# A nanobody against ribosome-binding factor A

One isoleucine stood out on ribosome-binding factor A from an Elusimicrobiota bacterium: it lay in a strand amid a mostly helical site, and its backbone was hydrogen-bonded to the backbone of the nanobody's CDR3. All structures and outcomes here were computed, and none was confirmed by experiment.

Target sequence: MLSNCREIMKTSPYTRAQRIKSLLHREIAKLLYSMKDPRATNVTITEVKLSADLRDATVYYTVYDKNSLEQVKQMFESSKGYIRSKIAEKLALKHAIQLHFVFDKFLERSTNVLFILDKIKNEKDKR

Starting nanobody: QVQLVESGGGLVQAGDSLRVSCAGSGFTFSETPMGWFRQAPGKEREFVASINRRGGTLYADSVRGRFTISRDNAESMMYLQMNSLKPEDTAVYYCAALILGGGSSPAGPGLMYWGQGTQVTVSS

Co-folded model of the target and the binder:
């Protein structure tokens, strides 16, 4: 049912920019999940901001293990062309949106706290 | 699709109490770590409180003892009870949910969703 009705948004209050931002947020995370690069498993996408002209997107991320931050930065730099191409394919856009991956240093601790707290409880239950 | 909608903000006097609420839809609410963040004018968004799927809680030092986070999985609601409010608590309060990658599995990258925020103003 829901998958067959996923694009009934002609009456939606969303603007085109809001729809693209929402799709970028979800599709980038799905693409990172599907990559075979193990560095991508440590990443949380915290926010996507889209420019008014729809040409640039800033993708904020954090990592649950600070020791992997430099490796994650290198992964994004080496993969951003690939990611941009795949996203343009999925969104059927005339021009690929430029992606800027930015470490979210202000939310890093808070995101890790939510993730760490849940992980500790789950590991205790599995014993 | 994931939606988080906050409500219950308003103007109160110092020392008052206020409860803000967050309605979640489009995800498995009972399995999702959630939290409250706030952003005061001219400041960065900061952590306030979190609650995991089993009810475990964590609070920022500035609110511990005054604020209580809770969740009602049957109604897909999260709450923040704010007691002994101070002018320093004035901020937009945001609901957040951490959706771990791959749908139901915790493996892989995570995705943080945010509500639109509700304004809380505490006057002296």

Numbering is sequential along each chain rather than by an antibody scheme. The binder's CDR3 ran along target strand V43–T46 and touched the helix bearing H25 and Y33, while all three CDRs and the framework met the target helix running from L107 to N122. Each round mutated the template, meaning the best design so far.

## Round 1: M34L/N52Y

M34L/N52Y was expected to give a weaker binder. In the template, M34 of CDR1 only grazed target L114, and N52 of CDR2 rested on target L117. The variant could not be placed reliably, so neither mutation could be singled out.

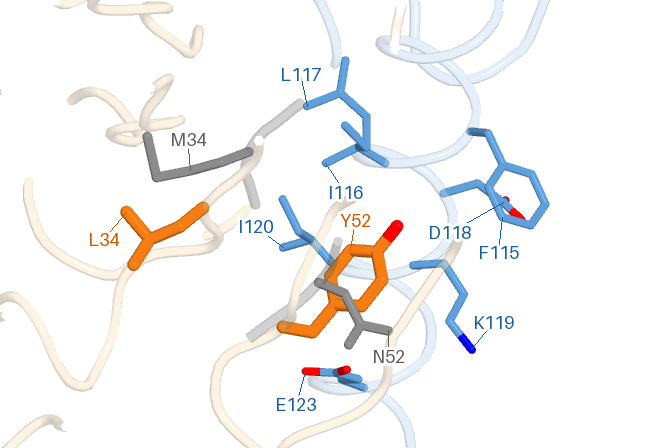
M34L/N52Y near target L117 and D118, with old side chains gray, new ones orange and target residues blue. These views use one predicted model apiece and draw its polar contacts as dashes; the description keeps to bonds found in a majority of the models.

## Round 2: G110L

G110L in CDR3 was predicted to be damaging. The glycine had formed main-chain hydrogen bonds with target V43 and I45, and the leucine variant had no dependable pose. Such a close backbone approach probably left little room for a side chain.

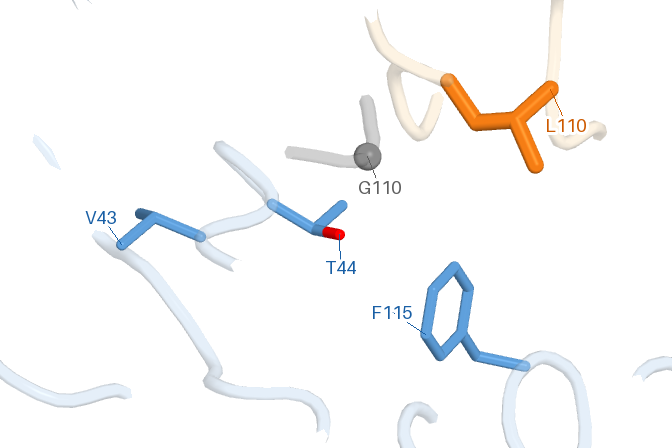
G110L with target V43, T44 and F115.

## Round 3: R54W/M112L

R54W/M112L was predicted to be tolerated, without gain, and was not kept. In CDR2, W54 gave up the arginine's salt bridge to target D125 and lay against target K121 and N122. In CDR3, L112 still paired with target I45 and touched T46, but lost target H25 and L114. Elsewhere, binder R53 gained a salt bridge to target D118, and binder L100 left target F115.

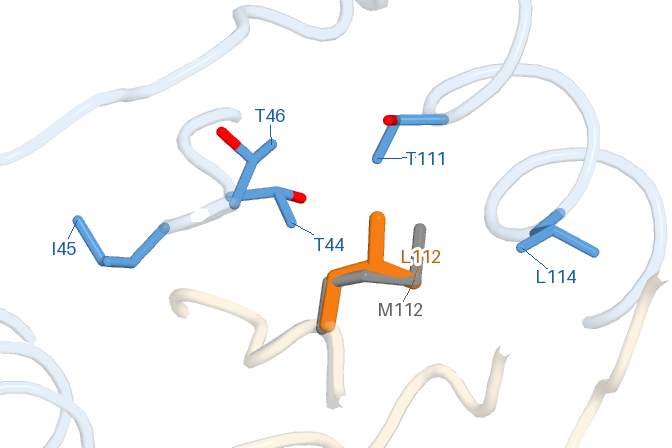
M112L with target I45, T46, T111 and L114.

## Round 4: S50G

S50G was expected to hurt. This CDR2 serine had lightly touched target V113, L114 and L117, and no reliable pose emerged without it. Glycine may have loosened the local backbone or left a small cavity.

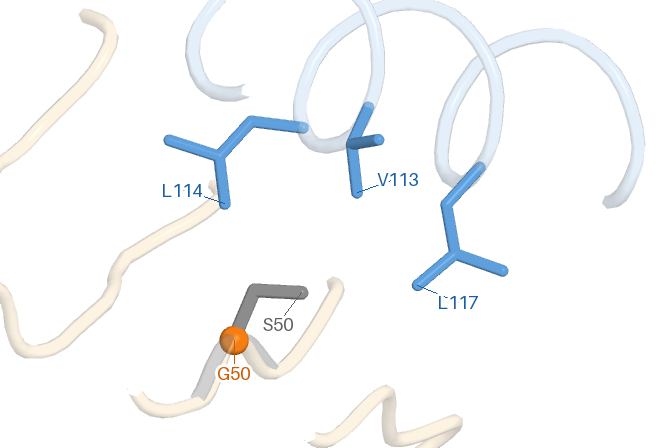
S50G laid onto the template's pose, with target V113, L114 and L117.

## Round 5: R54Y

R54Y was expected to leave affinity about unchanged, so the template stayed. The tyrosine kept contact with target K121 but lost the salt bridge to target D125, while binder R53 again paired with target D118. The original bridge appeared dispensable, perhaps because the new one compensated.

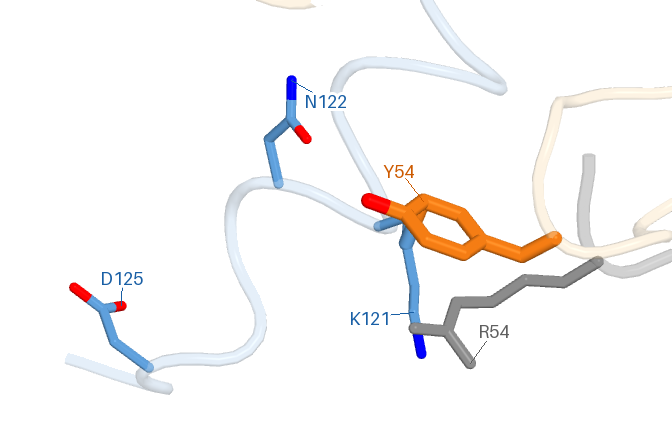
R54Y with target K121, N122 and D125.

## Round 6: G35Y

G35Y in CDR1 was expected to reduce affinity. The glycine had sat just within reach of target L114. The variant's placement was uncertain, but an aromatic ring plausibly crowded the space where the target helix lay.

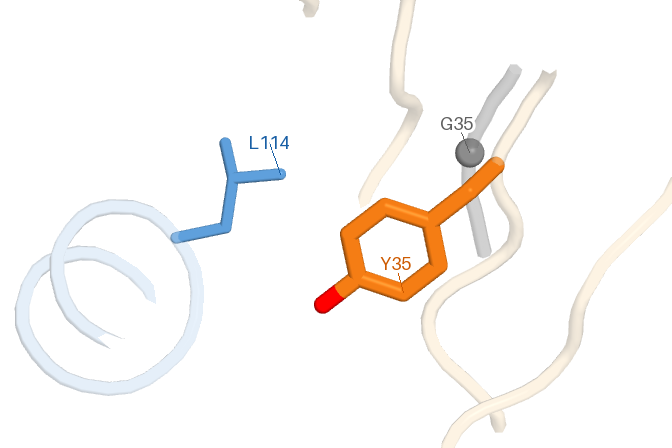
G35Y with target L114.

## Round 7: M34T

M34T was predicted to be neutral and was not carried forward. Threonine, like methionine, scarcely reached target L114, suggesting that this side chain contributed little directly. As in round 3, binder R53 bridged to target D118 and binder L100 lost target F115.

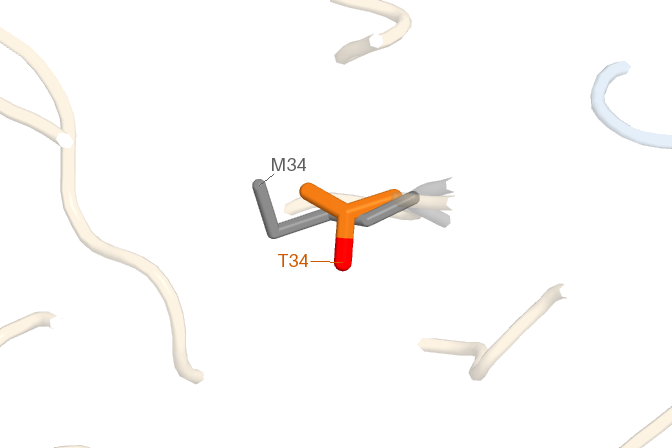
M34T, with no target residue close enough to be drawn.

## Round 8: S50D

A weaker binder was expected from S50D. No trustworthy pose was obtained, but the serine had faced target V113, L114 and L117. Burying a carboxylate against those aliphatic side chains would probably cost its hydration and offer no partner in return.

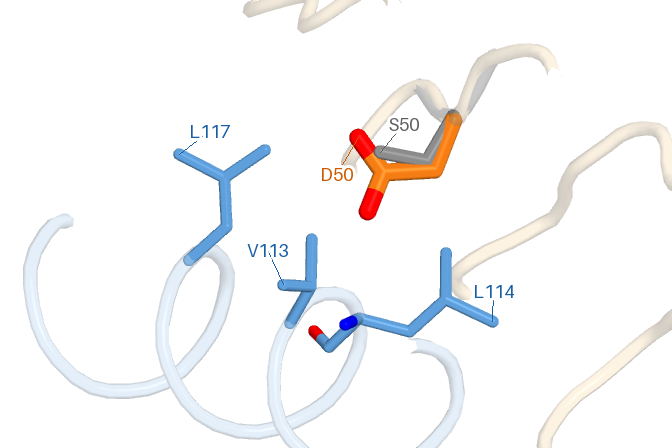
S50D laid onto the template's pose, with target V113, L114 and L117.

## Round 9: S50Y

S50Y was predicted to be damaging. Tyrosine could in principle suit the hydrophobic patch around target L114, yet the variant found no convincing pose. The ring was probably too large for the space that serine occupied.

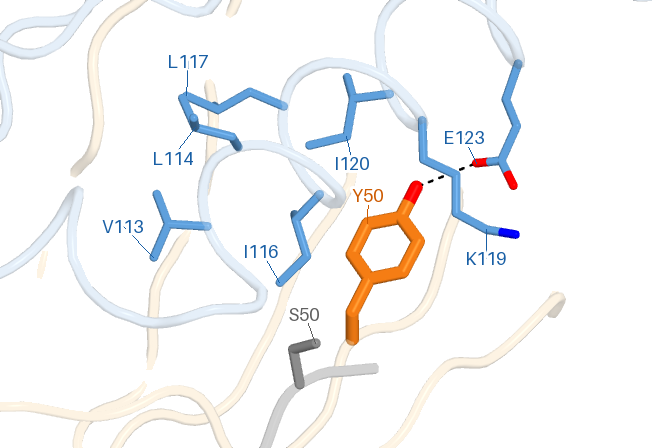
S50Y with target residues including V113, L114 and L117.

## Round 10: P33W

P33W was expected to reduce affinity sharply. The CDR1 proline had sat against target D118, and with tryptophan the complex was no longer well defined. Added bulk, loss of proline's backbone restraint, or both could have been responsible.

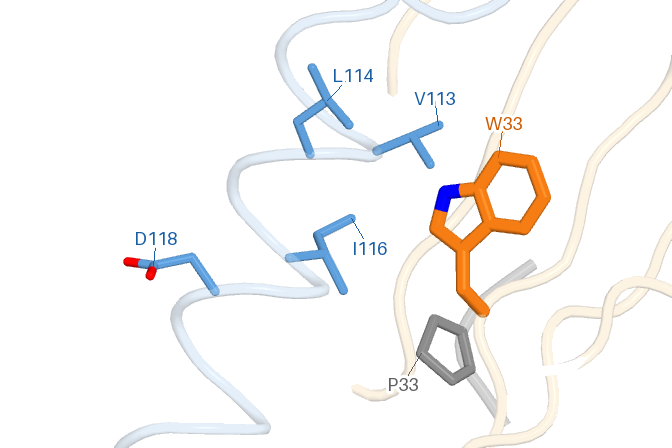
P33W with target V113, L114, I116 and D118.

## Round 11: R54W/G101V

R54W/G101V was expected to enhance affinity greatly, and it became the template. W54 exchanged the salt bridge to target D125 for packing along target D118, K121 and N122. In CDR3, G101 had only brushed target Y33, whereas valine settled against target A29, K30 and Y33. Binder R53 also bridged to target D118, and binder L111 reached target R26.

Aromatics at position 54 had brought no net gain in rounds 3 and 5, which made the surface buried by valine a plausible explanation. Neither mutation was tried alone, however, so the credit belonged to the pair.

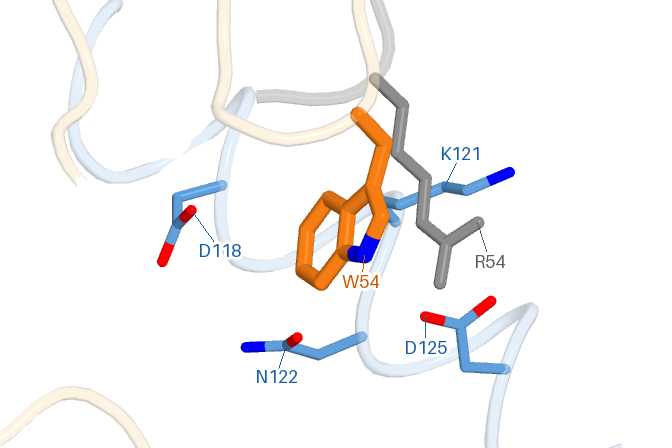
R54W with target D118, K121, N122 and D125.

## Round 12: N52F

N52F was predicted to be tolerated but no better, and was not adopted. In this template the asparagine touched target L117 and hydrogen-bonded to its backbone. Phenylalanine lost that bond but spread across target L114, L117 and D118. Binder P106 gained target K119, while binder F47 and W54 lost target V113 and N122, respectively, so gains and losses may have cancelled.

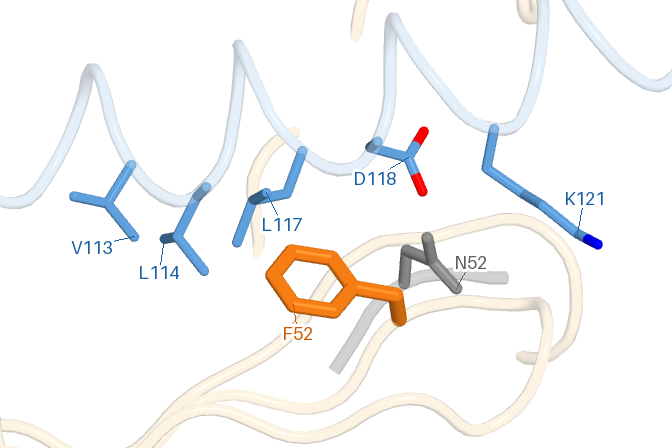
N52F with target L114, L117 and D118.

## Round 13: N52D/P109E

N52D/P109E was expected to give a much weaker binder. Binder N52 had contacted target L117, and P109 in CDR3 had lain against target L32 and Y33. Both mutations put negative charge beside hydrophobic surface, a likely penalty, but the pose was unreliable and their effects could not be separated.

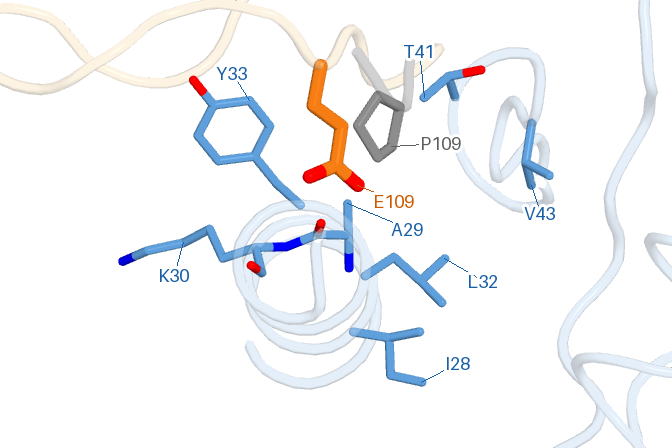
P109E laid onto the template's pose, with target A29, L32 and Y33.

## Round 14: P109D

P109D alone was predicted to be severely damaging. The variant could not be positioned with confidence. Proline probably both shaped CDR3 and offered a nonpolar ring to target L32 and Y33, and aspartate would serve poorly in either role.

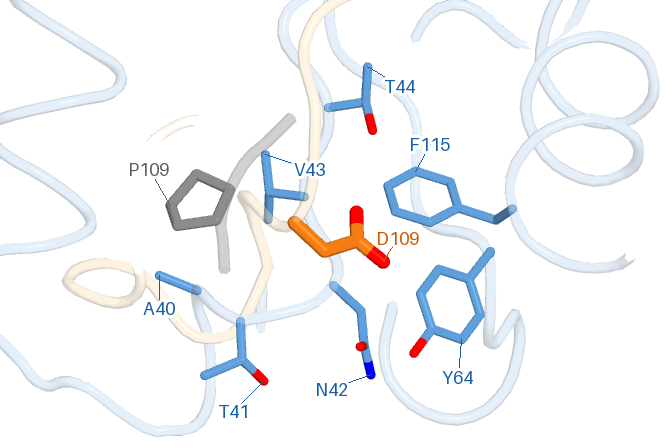
P109D laid onto the template's pose, with target A40, T41 and V43.

## Round 15: L98G

L98G was expected to hurt badly. This CDR3 leucine had packed against target L114 and F115, and no reliable pose survived its removal. Glycine presumably left a hole in the hydrophobic interface and made the base of the loop more flexible.

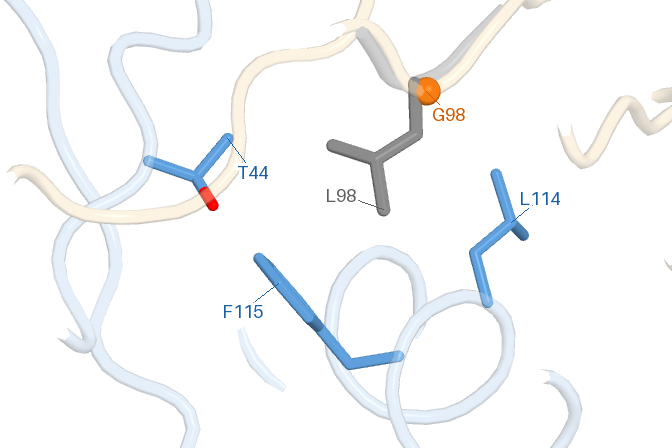
L98G laid onto the template's pose, with target T44, L114 and F115.

## Round 16: L58F

Little change in affinity was expected from L58F, and the template stood. The CDR2 leucine touched target V113, and phenylalanine reached target L117 as well. There seemed to be room for a larger hydrophobic group, though the added contact brought no evident benefit.

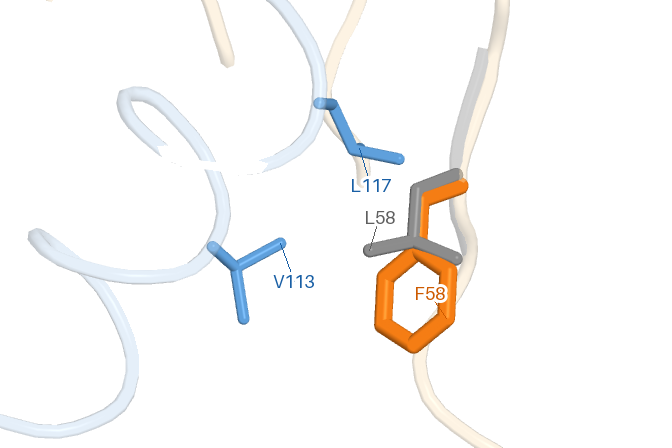
L58F with target V113 and L117.

## Round 17: L100F

L100F in CDR3 was predicted to be advantageous and joined the template. Both side chains contacted target F115, but with phenylalanine in place, binder P106 met it too. Aromatic packing and a closer fit of the loop around that ring could explain the gain.

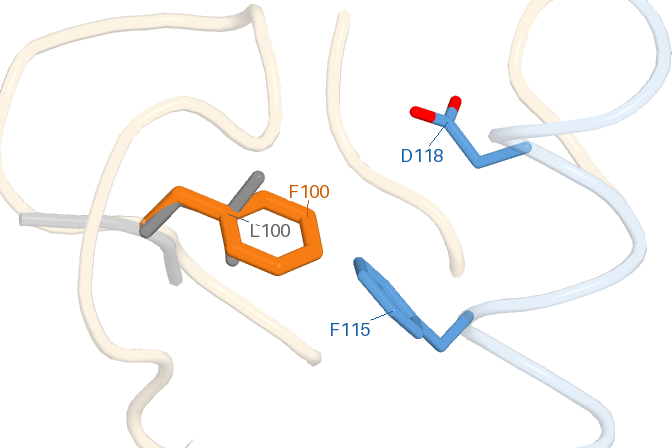
L100F with target F115 and D118.

## Round 18: S50L/F100A

S50L/F100A was expected to reduce affinity greatly and was discarded. Binder S50 by now rested on target L114, and leucine added target V113. A100 made no stable contact, binder P106 lost target F115, and binder F37 lost target L114. Uncovering F115 and crowding near L114 were both plausible costs, and this variant could not distinguish them.

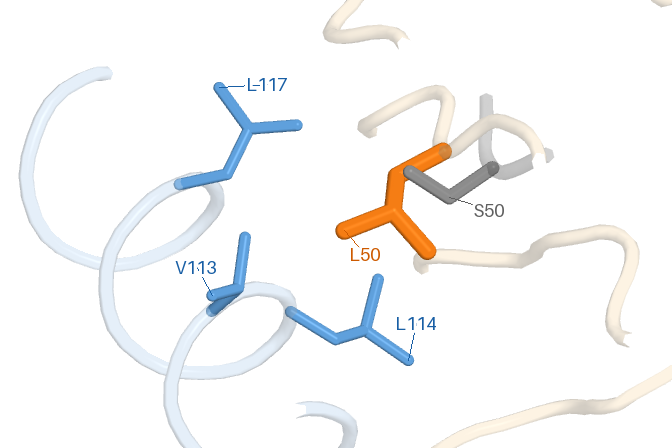
S50L with target V113, L114 and L117.

## The final design and what the target wants

The best design was R54W/L100F/G101V, from round 17. It was expected to be a much stronger binder than the starting nanobody, although confidence in its predicted interface was only moderate.

Final sequence: QVQLVESGGGLVQAGDSLRVSCAGSGFTFSETPMGWFRQAPGKEREFVASINRWGGTLYADSVRGRFTISRDNAESMMYLQMNSLKPEDTAVYYCAALIFVGGSSPAGPGLMYWGQGTQVTVSS

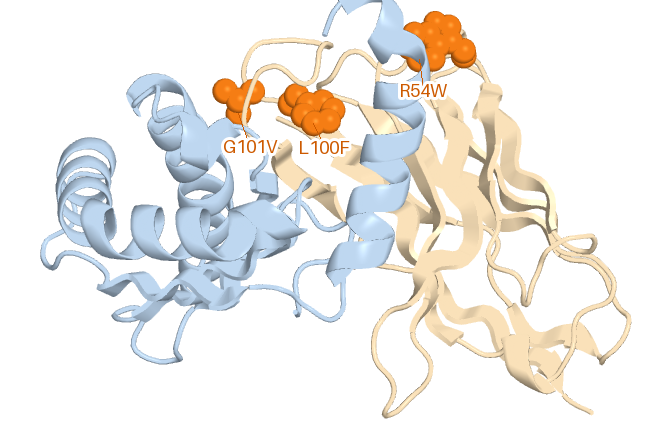
The final complex, with the target pale blue, the binder pale orange and the R54W/L100F/G101V side chains as orange spheres.

The predictions favored a CDR3 whose backbone paired with target V43 and I45 through binder G110 and M112, with nonpolar side chains covering the neighboring helices. That meant leucine at 98 against target L114 and F115, phenylalanine at 100 against target F115, and proline at 109 against target L32 and Y33. Valine at 101, beside target A29 and Y33, was favored in combination with tryptophan at 54.

Where CDR1 and CDR2 approached the target helix, the predictions favored keeping the compact P33, G35 and S50. Binder positions 52, 54 and 58 were more permissive, each accepting an aromatic residue without gaining from it alone. The changes to avoid were bulk at binder positions 33, 35, 50 and 110, negative charge at 50 or 109, and removal of the side chain at 50 or 98.